# Substitutions in a nanobody directed at a Methylophaga AIG2-like protein

The target is a gamma-glutamylcyclotransferase AIG2-like domain-containing protein from Methylophaga, possibly represented here by a single domain.

Target sequence: MTEQNTYLFVYGTLMKDTNHSMAQLLTKHSEFICRASMQGQLYLIDYYPGAILSESKDDIVYGELYKLSNASWVLSQLDDYEECSSSFPEPHEYQRQLITIQTHAADFSLTLAWAYLYQYPLNNKPRIKNGQFEVRYTDTK

Starting nanobody (VHH): QLQLVESGGGLVQAGGSMRLSCAASRNITIYKMGWHRQAPGKQRELVAKIHDSYTVYADSVKGRFTISRDNTKNTVYLQMNSLKVEDTAVYYCAARDMVEGGRYWGQGTQVTVSS

A model of the two together, with the target as the first chain:
């Protein structure tokens, strides 16, 4: 795997069906490849999701795989939005990591992709057990 | 749509204290709130942010500044103690919409720390 990895896995508000401004940035600067998944657990933090890796094969987080056309620039924009670049004080809520992704194309292949993984404590955060984030949980009262 | 209005800035002697307020036009519970500052000729930098029970501070202000919020008043505060000349800047309240990705800024309030 090279420093030029151009794949991004998204599992939350950055997915195609959202009206998120960073999802619009992805639409301009990437190609949707396929639906995909990671081996992990998904939590509802507030009105947005956070995923962590899991060693259990039963733990699945569903999302979308993108190929970035301007990867260095796009990732820098996402890092700034997530406030996890080196110019932001730690601890960072998310850390961008290169992880193994199962594609849900016909061949069900494995690939490496960037993903934003959650780093804050998950005490009292509800788990989204089916591993699928739903945008309609974005309403607050 | 979300409007943020800072207040409480002004002139203060080094070693002094000052409290900034940021009044929001809407319920702030769904936003990540923070304070940034911009000194003359420098880039805007994060000073403090608050999300749920977590606070994060720039190293330069740890132990001296405290961010807090009052959701019933839709207001975020920055308590600044032991002020230094280096803290002189325009301070901006910021909100991040984690659902729609919007980023909202106040117009800023000047803090000037004199020696």
């Amino acid at each position: 795997m090279t420093e030029q990895n151009t794949y991004l896995f998204v599992y939350g508000t950055l997915m195609k069906d959202t009206n998120h401004s960073m999802a619009q940035l992805l639409t301009k600067h990437s190609e949707f490849i396929c639906r995909a998944s990671m081996q992990g657990q998904l939590y509802l933090i507030d009105y947005y999701p956070g995923a962590i890796l899991s060693e259990s094969k039963d733990d699945i987080v569903y999302g979308e795989l993108y190929k970035l056309s301007n990867a260095s620039w796009v990732l820098s924009q996402l890092d700034d939005y997530e406030e996890c670049s080196s110019s932001f004080p730690e601890p960072h809520e998310y850390q961008r990591q290169l992880i193994t992704i199962q594609t849900h194309a016909a061949d069900f292949s494995l690939t490496l992709a960037w993903a934003y993984l959650y780093q804050y404590p998950l005490n009292n955060k509800p788990r989204i057990k089916n591993g699928q984030f739903e945008v309609r949980y974005t309403d607050t009262k | 749509q979300l409007q943020l209005v800072e207040s409480g800035g002004g002139l203060v002697q080094a070693g002094g204290s000052m409290r900034l307020s940021c009044a929001a036009s809407r319920n702030i519970t769904i936003y990540k709130m923070g304070w940034h500052r911009q000194a003359p000729g420098k880039q805007r930098e994060l000073v403090a942010k608050i999300h749920d029970s977590y606070t994060v501070y720039a190293d330069s202000v740890k132990g001296r500044f405290t961010i807090s919020r009052d959701n019933t008043k839709n207001t975020v505060y920055l308590q600044m103690n032991s002020l230094k000349v280096e803290d002189t800047a325009v301070y901006y309240c910021a909100a991040r919409d984690m659902v729609e990705g919007g980023r909202y800024w106040g117009q800023g309030t000047q803090v000037t720390v004199s020696s």

Numbering is sequential along each chain and follows no antibody scheme. All structures and binding outcomes below come from computation, not experiment.

The target site combines aromatic residues (Y47, Y48, Y81, F88, Y120) with acidic ones (D46, E82, E83, E93). It also includes T13, L14, the H20 to M22 segment, several prolines and K125. Each variant alters the parent, the best nanobody so far, which is initially the starting design.

## R96Y + M98H

This variant is predicted to bind far worse. In the parent, CDR3 residue R96 forms a salt bridge with target E83 and a hydrogen bond to the target Y81 backbone, while M98 lies against target Y48 and Y81. The variant cannot be placed reliably on the target, so the loss of these interactions is only a plausible explanation.

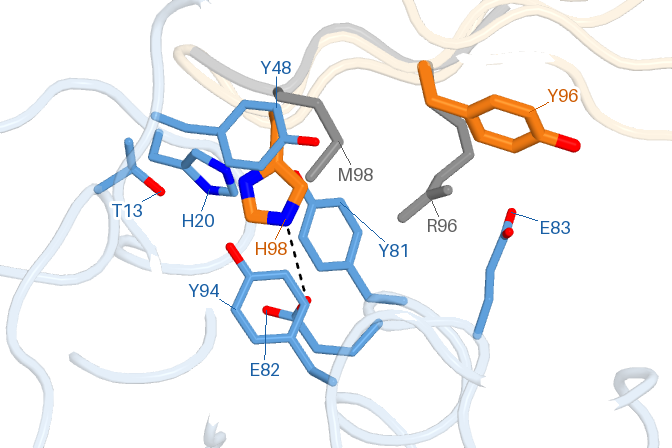
R96Y + M98H near target Y48, Y81 and E83, with old side chains gray, new ones orange and target residues blue. These views use one predicted model apiece and draw its polar contacts as dashes; the text follows the consensus of the predictions, so the two can differ.

## R96Y + D97N

The calculation strongly disfavors this pair. Binder D97 only grazes target H20 and Y81 in the parent, and again no dependable binding geometry emerges. Suspicion falls on the shared R96Y, which removes a positive charge beside target E83, although neither variant isolates it.

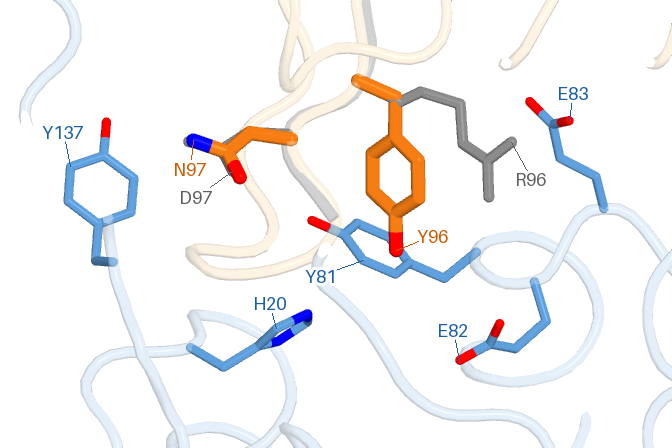
R96Y + D97N near target H20, Y81 and E83.

## H51V + E100N

These substitutions are expected to enhance affinity, and both enter the parent. In CDR2, H51 touches target D46 and hydrogen-bonds to target Y48, whereas the small, nonpolar valine rests against target E93 and Y120. In CDR3, N100 gives up a backbone hydrogen bond with target S21 and merely brushes N19.

Binder K32 loses its hydrogen bond to target Y48, but target Y47 gains a bond from the binder I30 backbone and contact with binder M98. The benefit may come from this resettling of the loops.

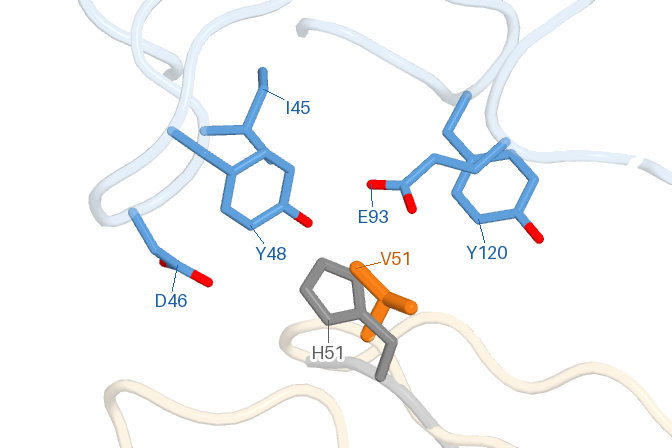
H51V among target D46, Y48, E93 and Y120.

## V51R + R103F

The variant underperforms badly in silico. Binder R51 replaces the valine's packing with salt bridges to target D46 and E93 and hydrogen bonds to target Y48 and Y118, while position 103 stays marginal. These attractive contacts do not explain the result. The long arginine may disturb its neighbors, since binder I30 loses its bond to target Y47 and binder K32 its packing against target Y48.

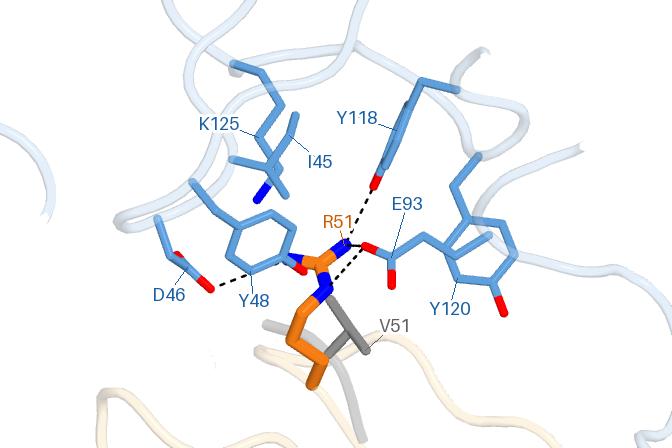
V51R among target D46, Y48, E93 and Y118.

## I30F + V51F

The two phenylalanines are predicted to destabilize the complex. In CDR1, F30 touches target Y47 and T140 but lacks the isoleucine's backbone hydrogen bond, while F51 meets the same residues as valine. Binder Y54 trades packing against target P91 and P121 for a hydrogen bond to the P121 backbone, suggesting that the added bulk displaces CDR2.

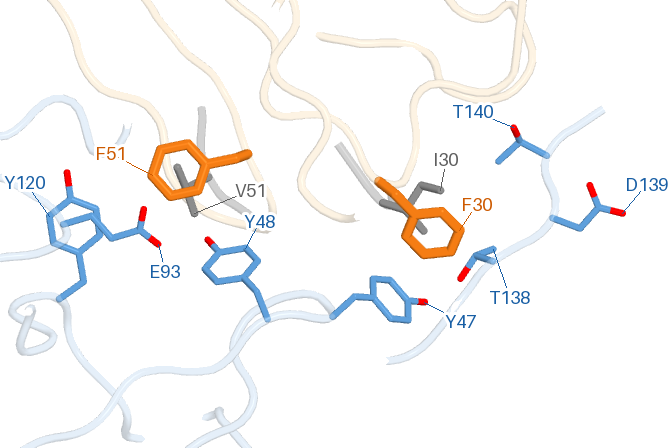
I30F + V51F near target Y47, E93, Y120 and T140.

## M98E + G101Y

The calculation favors this CDR3 pair, and both substitutions are carried forward. Where glycine scarcely reaches target H20, Y101 nestles among target L14, H20, M22 and Y81 and hydrogen-bonds to T13. A ring with a polar tip plausibly suits this largely nonpolar pocket.

Binder E98 keeps the methionine's contact with target Y48, loses that with Y47 and bonds to T13 through its backbone. The binder G102 backbone also gains a bond to target Y81. Because E98 sits near the like charges of target E82 and E93, its own contribution is uncertain.

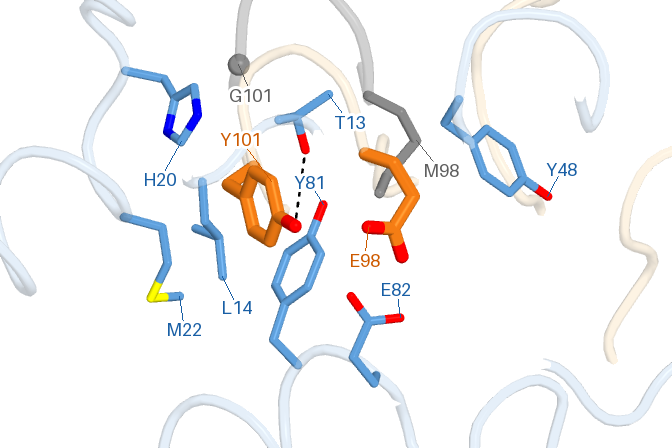
M98E + G101Y among target T13, L14, H20, M22, Y48 and Y81.

## K32R + R103D

This pair is expected to reduce affinity sharply. In CDR1, R32 retains the lysine's contacts with target Y48 and E93 and adds bonds to target Y81 and E82. Binder D103, however, loses the salt bridge to target E83 and the bond to the target Y81 backbone that arginine makes in this parent. The nanobody shifts, and both hydrogen bonds to target T13 disappear. Charge reversal beside an acidic patch is one likely cause.

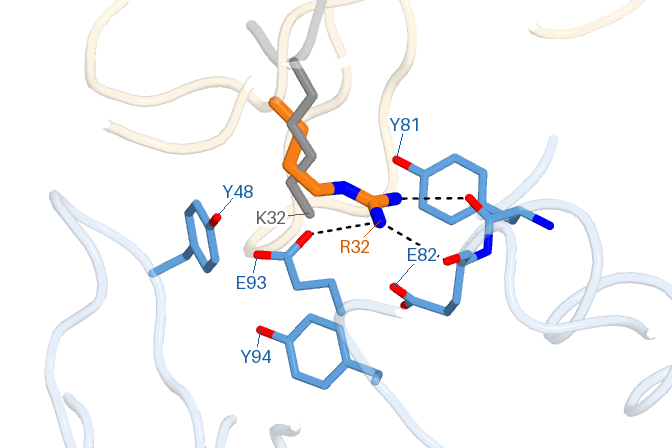
K32R among target Y48, Y81, E82 and E93.

## K32I + Y101V

Much worse binding is predicted here. Binder I32 still touches target Y48 but cannot form the salt bridge with E93. Binder V101 keeps contact with target L14, M22 and Y81 while losing H20 and the bond to T13. Nonpolar contact alone appears insufficient at one or both positions.

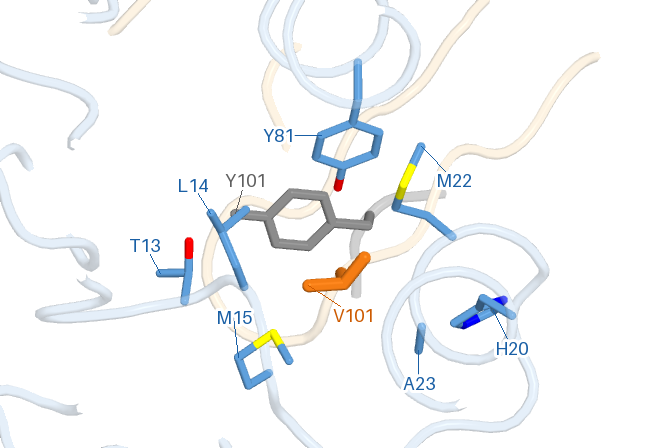
Y101V among target T13, L14, H20, M22 and Y81.

## V56Y + G102P

The variant is heavily disfavored by the calculation. In the parent, CDR2 residue V56 sits against target P89 and P91, and the G102 backbone bonds to target Y81. No trustworthy arrangement is found for the variant. Tyrosine might crowd the target prolines, or proline, which is rigid and lacks an amide hydrogen, might distort CDR3.

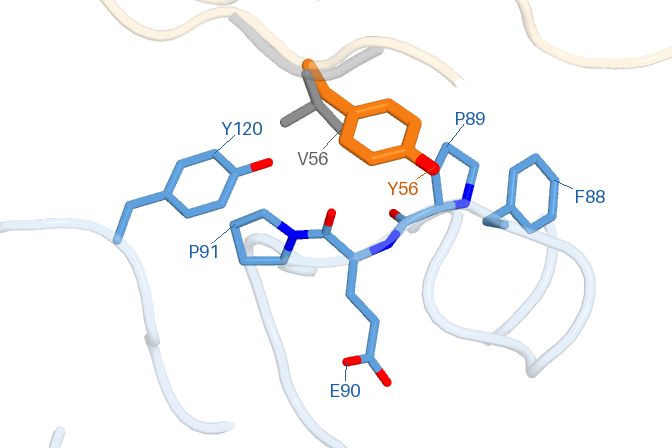
V56Y laid onto the parent's pose, near target F88, P89 and P91.

## D52S + Y54I

Predicted affinity is essentially unchanged, and the parent is retained. Binder S52 replaces a salt bridge to target K125 with a hydrogen bond. Binder I54 keeps target Y120 but releases P91 and P121, and binder E98 loses its bond to target T13. This part of CDR2 seems tolerant, perhaps because removing an acid near target D46 offsets the losses.

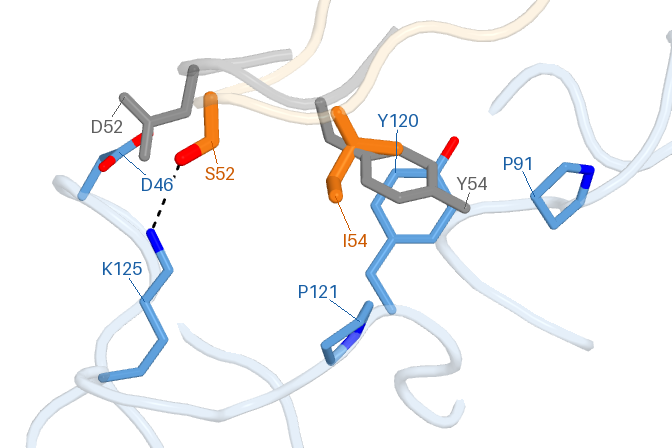
D52S + Y54I near target P91, Y120, P121 and K125.

## Y101M + R103Y

These substitutions are predicted to destabilize the complex greatly. Binder M101 touches the same pocket as tyrosine, but neither it nor E98 bonds to target T13. Binder Y103 offers target E83 a hydrogen bond in place of a salt bridge and releases the target Y81 backbone. Preserved packing apparently cannot offset these polar losses.

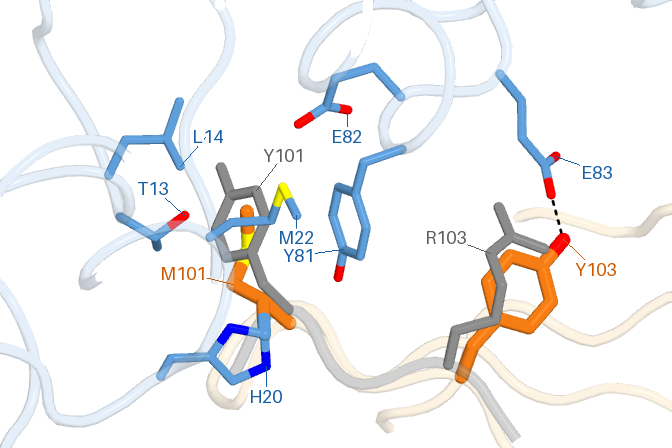
Y101M + R103Y near target T13, M22, Y81 and E83.

## T29I + D52R

In silico, this variant underperforms the parent. CDR1 position 29 goes from no steady contact to a glancing one with target Y47. Binder R52 pairs with target D46 but puts a positive charge beside target K125, the aspartate's former partner. That repulsion may contribute, as may the loss of contacts from binder Y54 to target P91 and from binder Y101 to target T13.

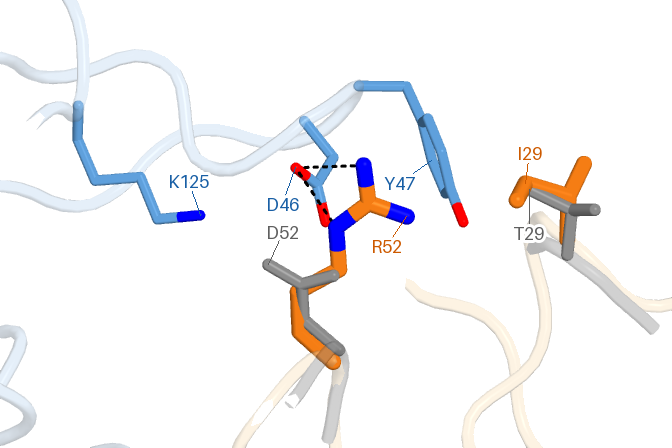
T29I + D52R near target D46, Y47 and K125.

## I30G + R96Y

The pair is expected to reduce affinity. Glycine removes the side chain that rests on target Y47. Binder Y96 touches and hydrogen-bonds to target E83, but lacks the arginine's salt bridge and its contact with target Y81. Binder Y101 also loses its bond to target T13. Tyrosine can thus be accommodated in this parent, though it seems an incomplete replacement for arginine.

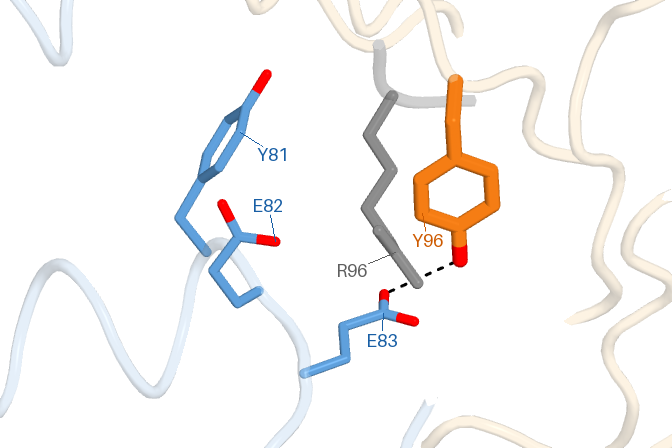
R96Y beside target Y81, E82 and E83.

## I30P + G102E

This variant outperforms the parent in silico and replaces it. Binder P30 keeps the contact with target Y47 and adds T140, while binder E102 preserves the glycine's backbone bond to target Y81. These modest changes explain little by themselves. Both substitutions restrict backbone freedom, which may lower the cost of ordering the loops.

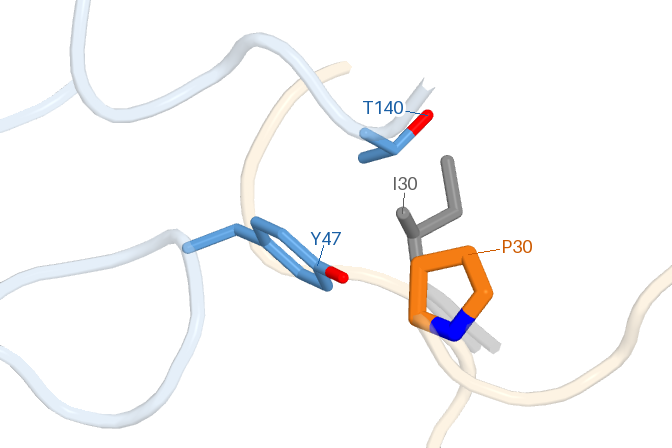
I30P beside target Y47 and T140.

## D52E + Y101D

A large reduction in affinity is expected. Binder E52 has the same relation to target K125 and D46 as aspartate, which points toward position 101. There, aspartate hydrogen-bonds to target S21 and Y81 but abandons T13, L14 and M22. Backbone bonds from binder D97 and E102 to target Y81, and from binder E98 to target T13, also vanish. A short, charged side chain probably cannot fill the pocket or support the loop.

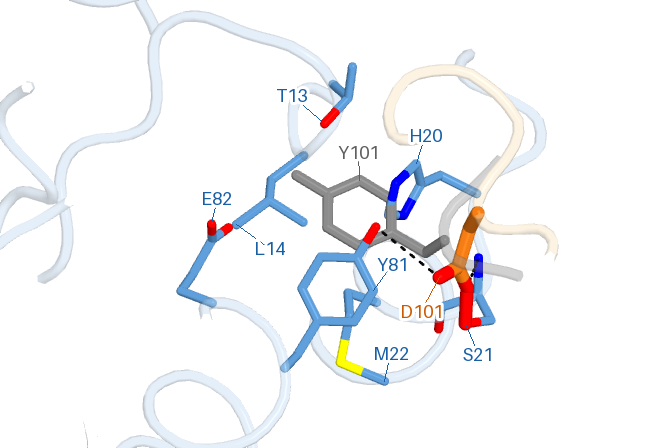
Y101D among target T13, L14, H20, S21, M22 and Y81.

## T29I + R96I

The variant is predicted to bind much worse. Binder position 29 remains peripheral, skimming target D46 and Y47. Binder I96 keeps the arginine's packing against target Y81 and E83 but loses the hydrogen bond and salt bridge, suggesting that the charged head group is what matters.

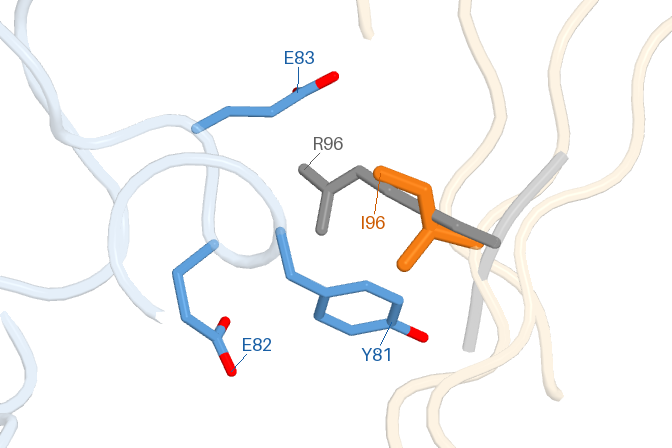
R96I beside target Y81, E82 and E83.

## H51V + E100N + M98E + G101Y + I30P + G102E

The best design overall carries these substitutions and is predicted to bind far better than the starting nanobody, with a confidently modelled interface.

Final sequence: QLQLVESGGGLVQAGGSMRLSCAASRNITPYKMGWHRQAPGKQRELVAKIVDSYTVYADSVKGRFTISRDNTKNTVYLQMNSLKVEDTAVYYCAARDEVNYERYWGQGTQVTVSS

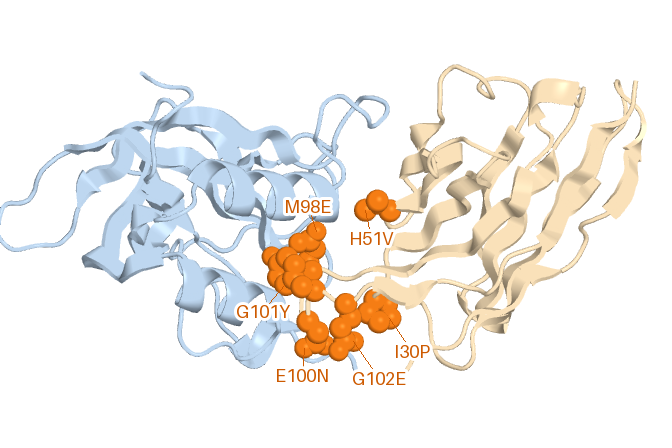
The final complex, with the target pale blue, the binder pale orange and side chains that differ from the start as orange spheres.

Because substitutions always come in pairs, preferences at single positions remain inferences. The predictions favor positive binder residues facing the target's acids: K32 against E93, and R96, R103 and the unvaried K49 against E83. At binder position 101 they favor tyrosine, which both fills the target pocket of L14, H20, M22 and Y81 and reaches T13. CDR3 backbone bonds to target T13 and Y81 accompany this arrangement.

Compact nonpolar binder residues suit the surrounding surface, with P30 on target Y47, V51 on target Y120, and V56 and the unvaried framework L46 on target P89. Binder positions 52 and 54 tolerate some change. The predictions disfavor variants that add bulk at 51, place arginine beside target K125, strip the positive charge from 32, 96 or 103, or sacrifice either the packing or the hydrogen bond of Y101.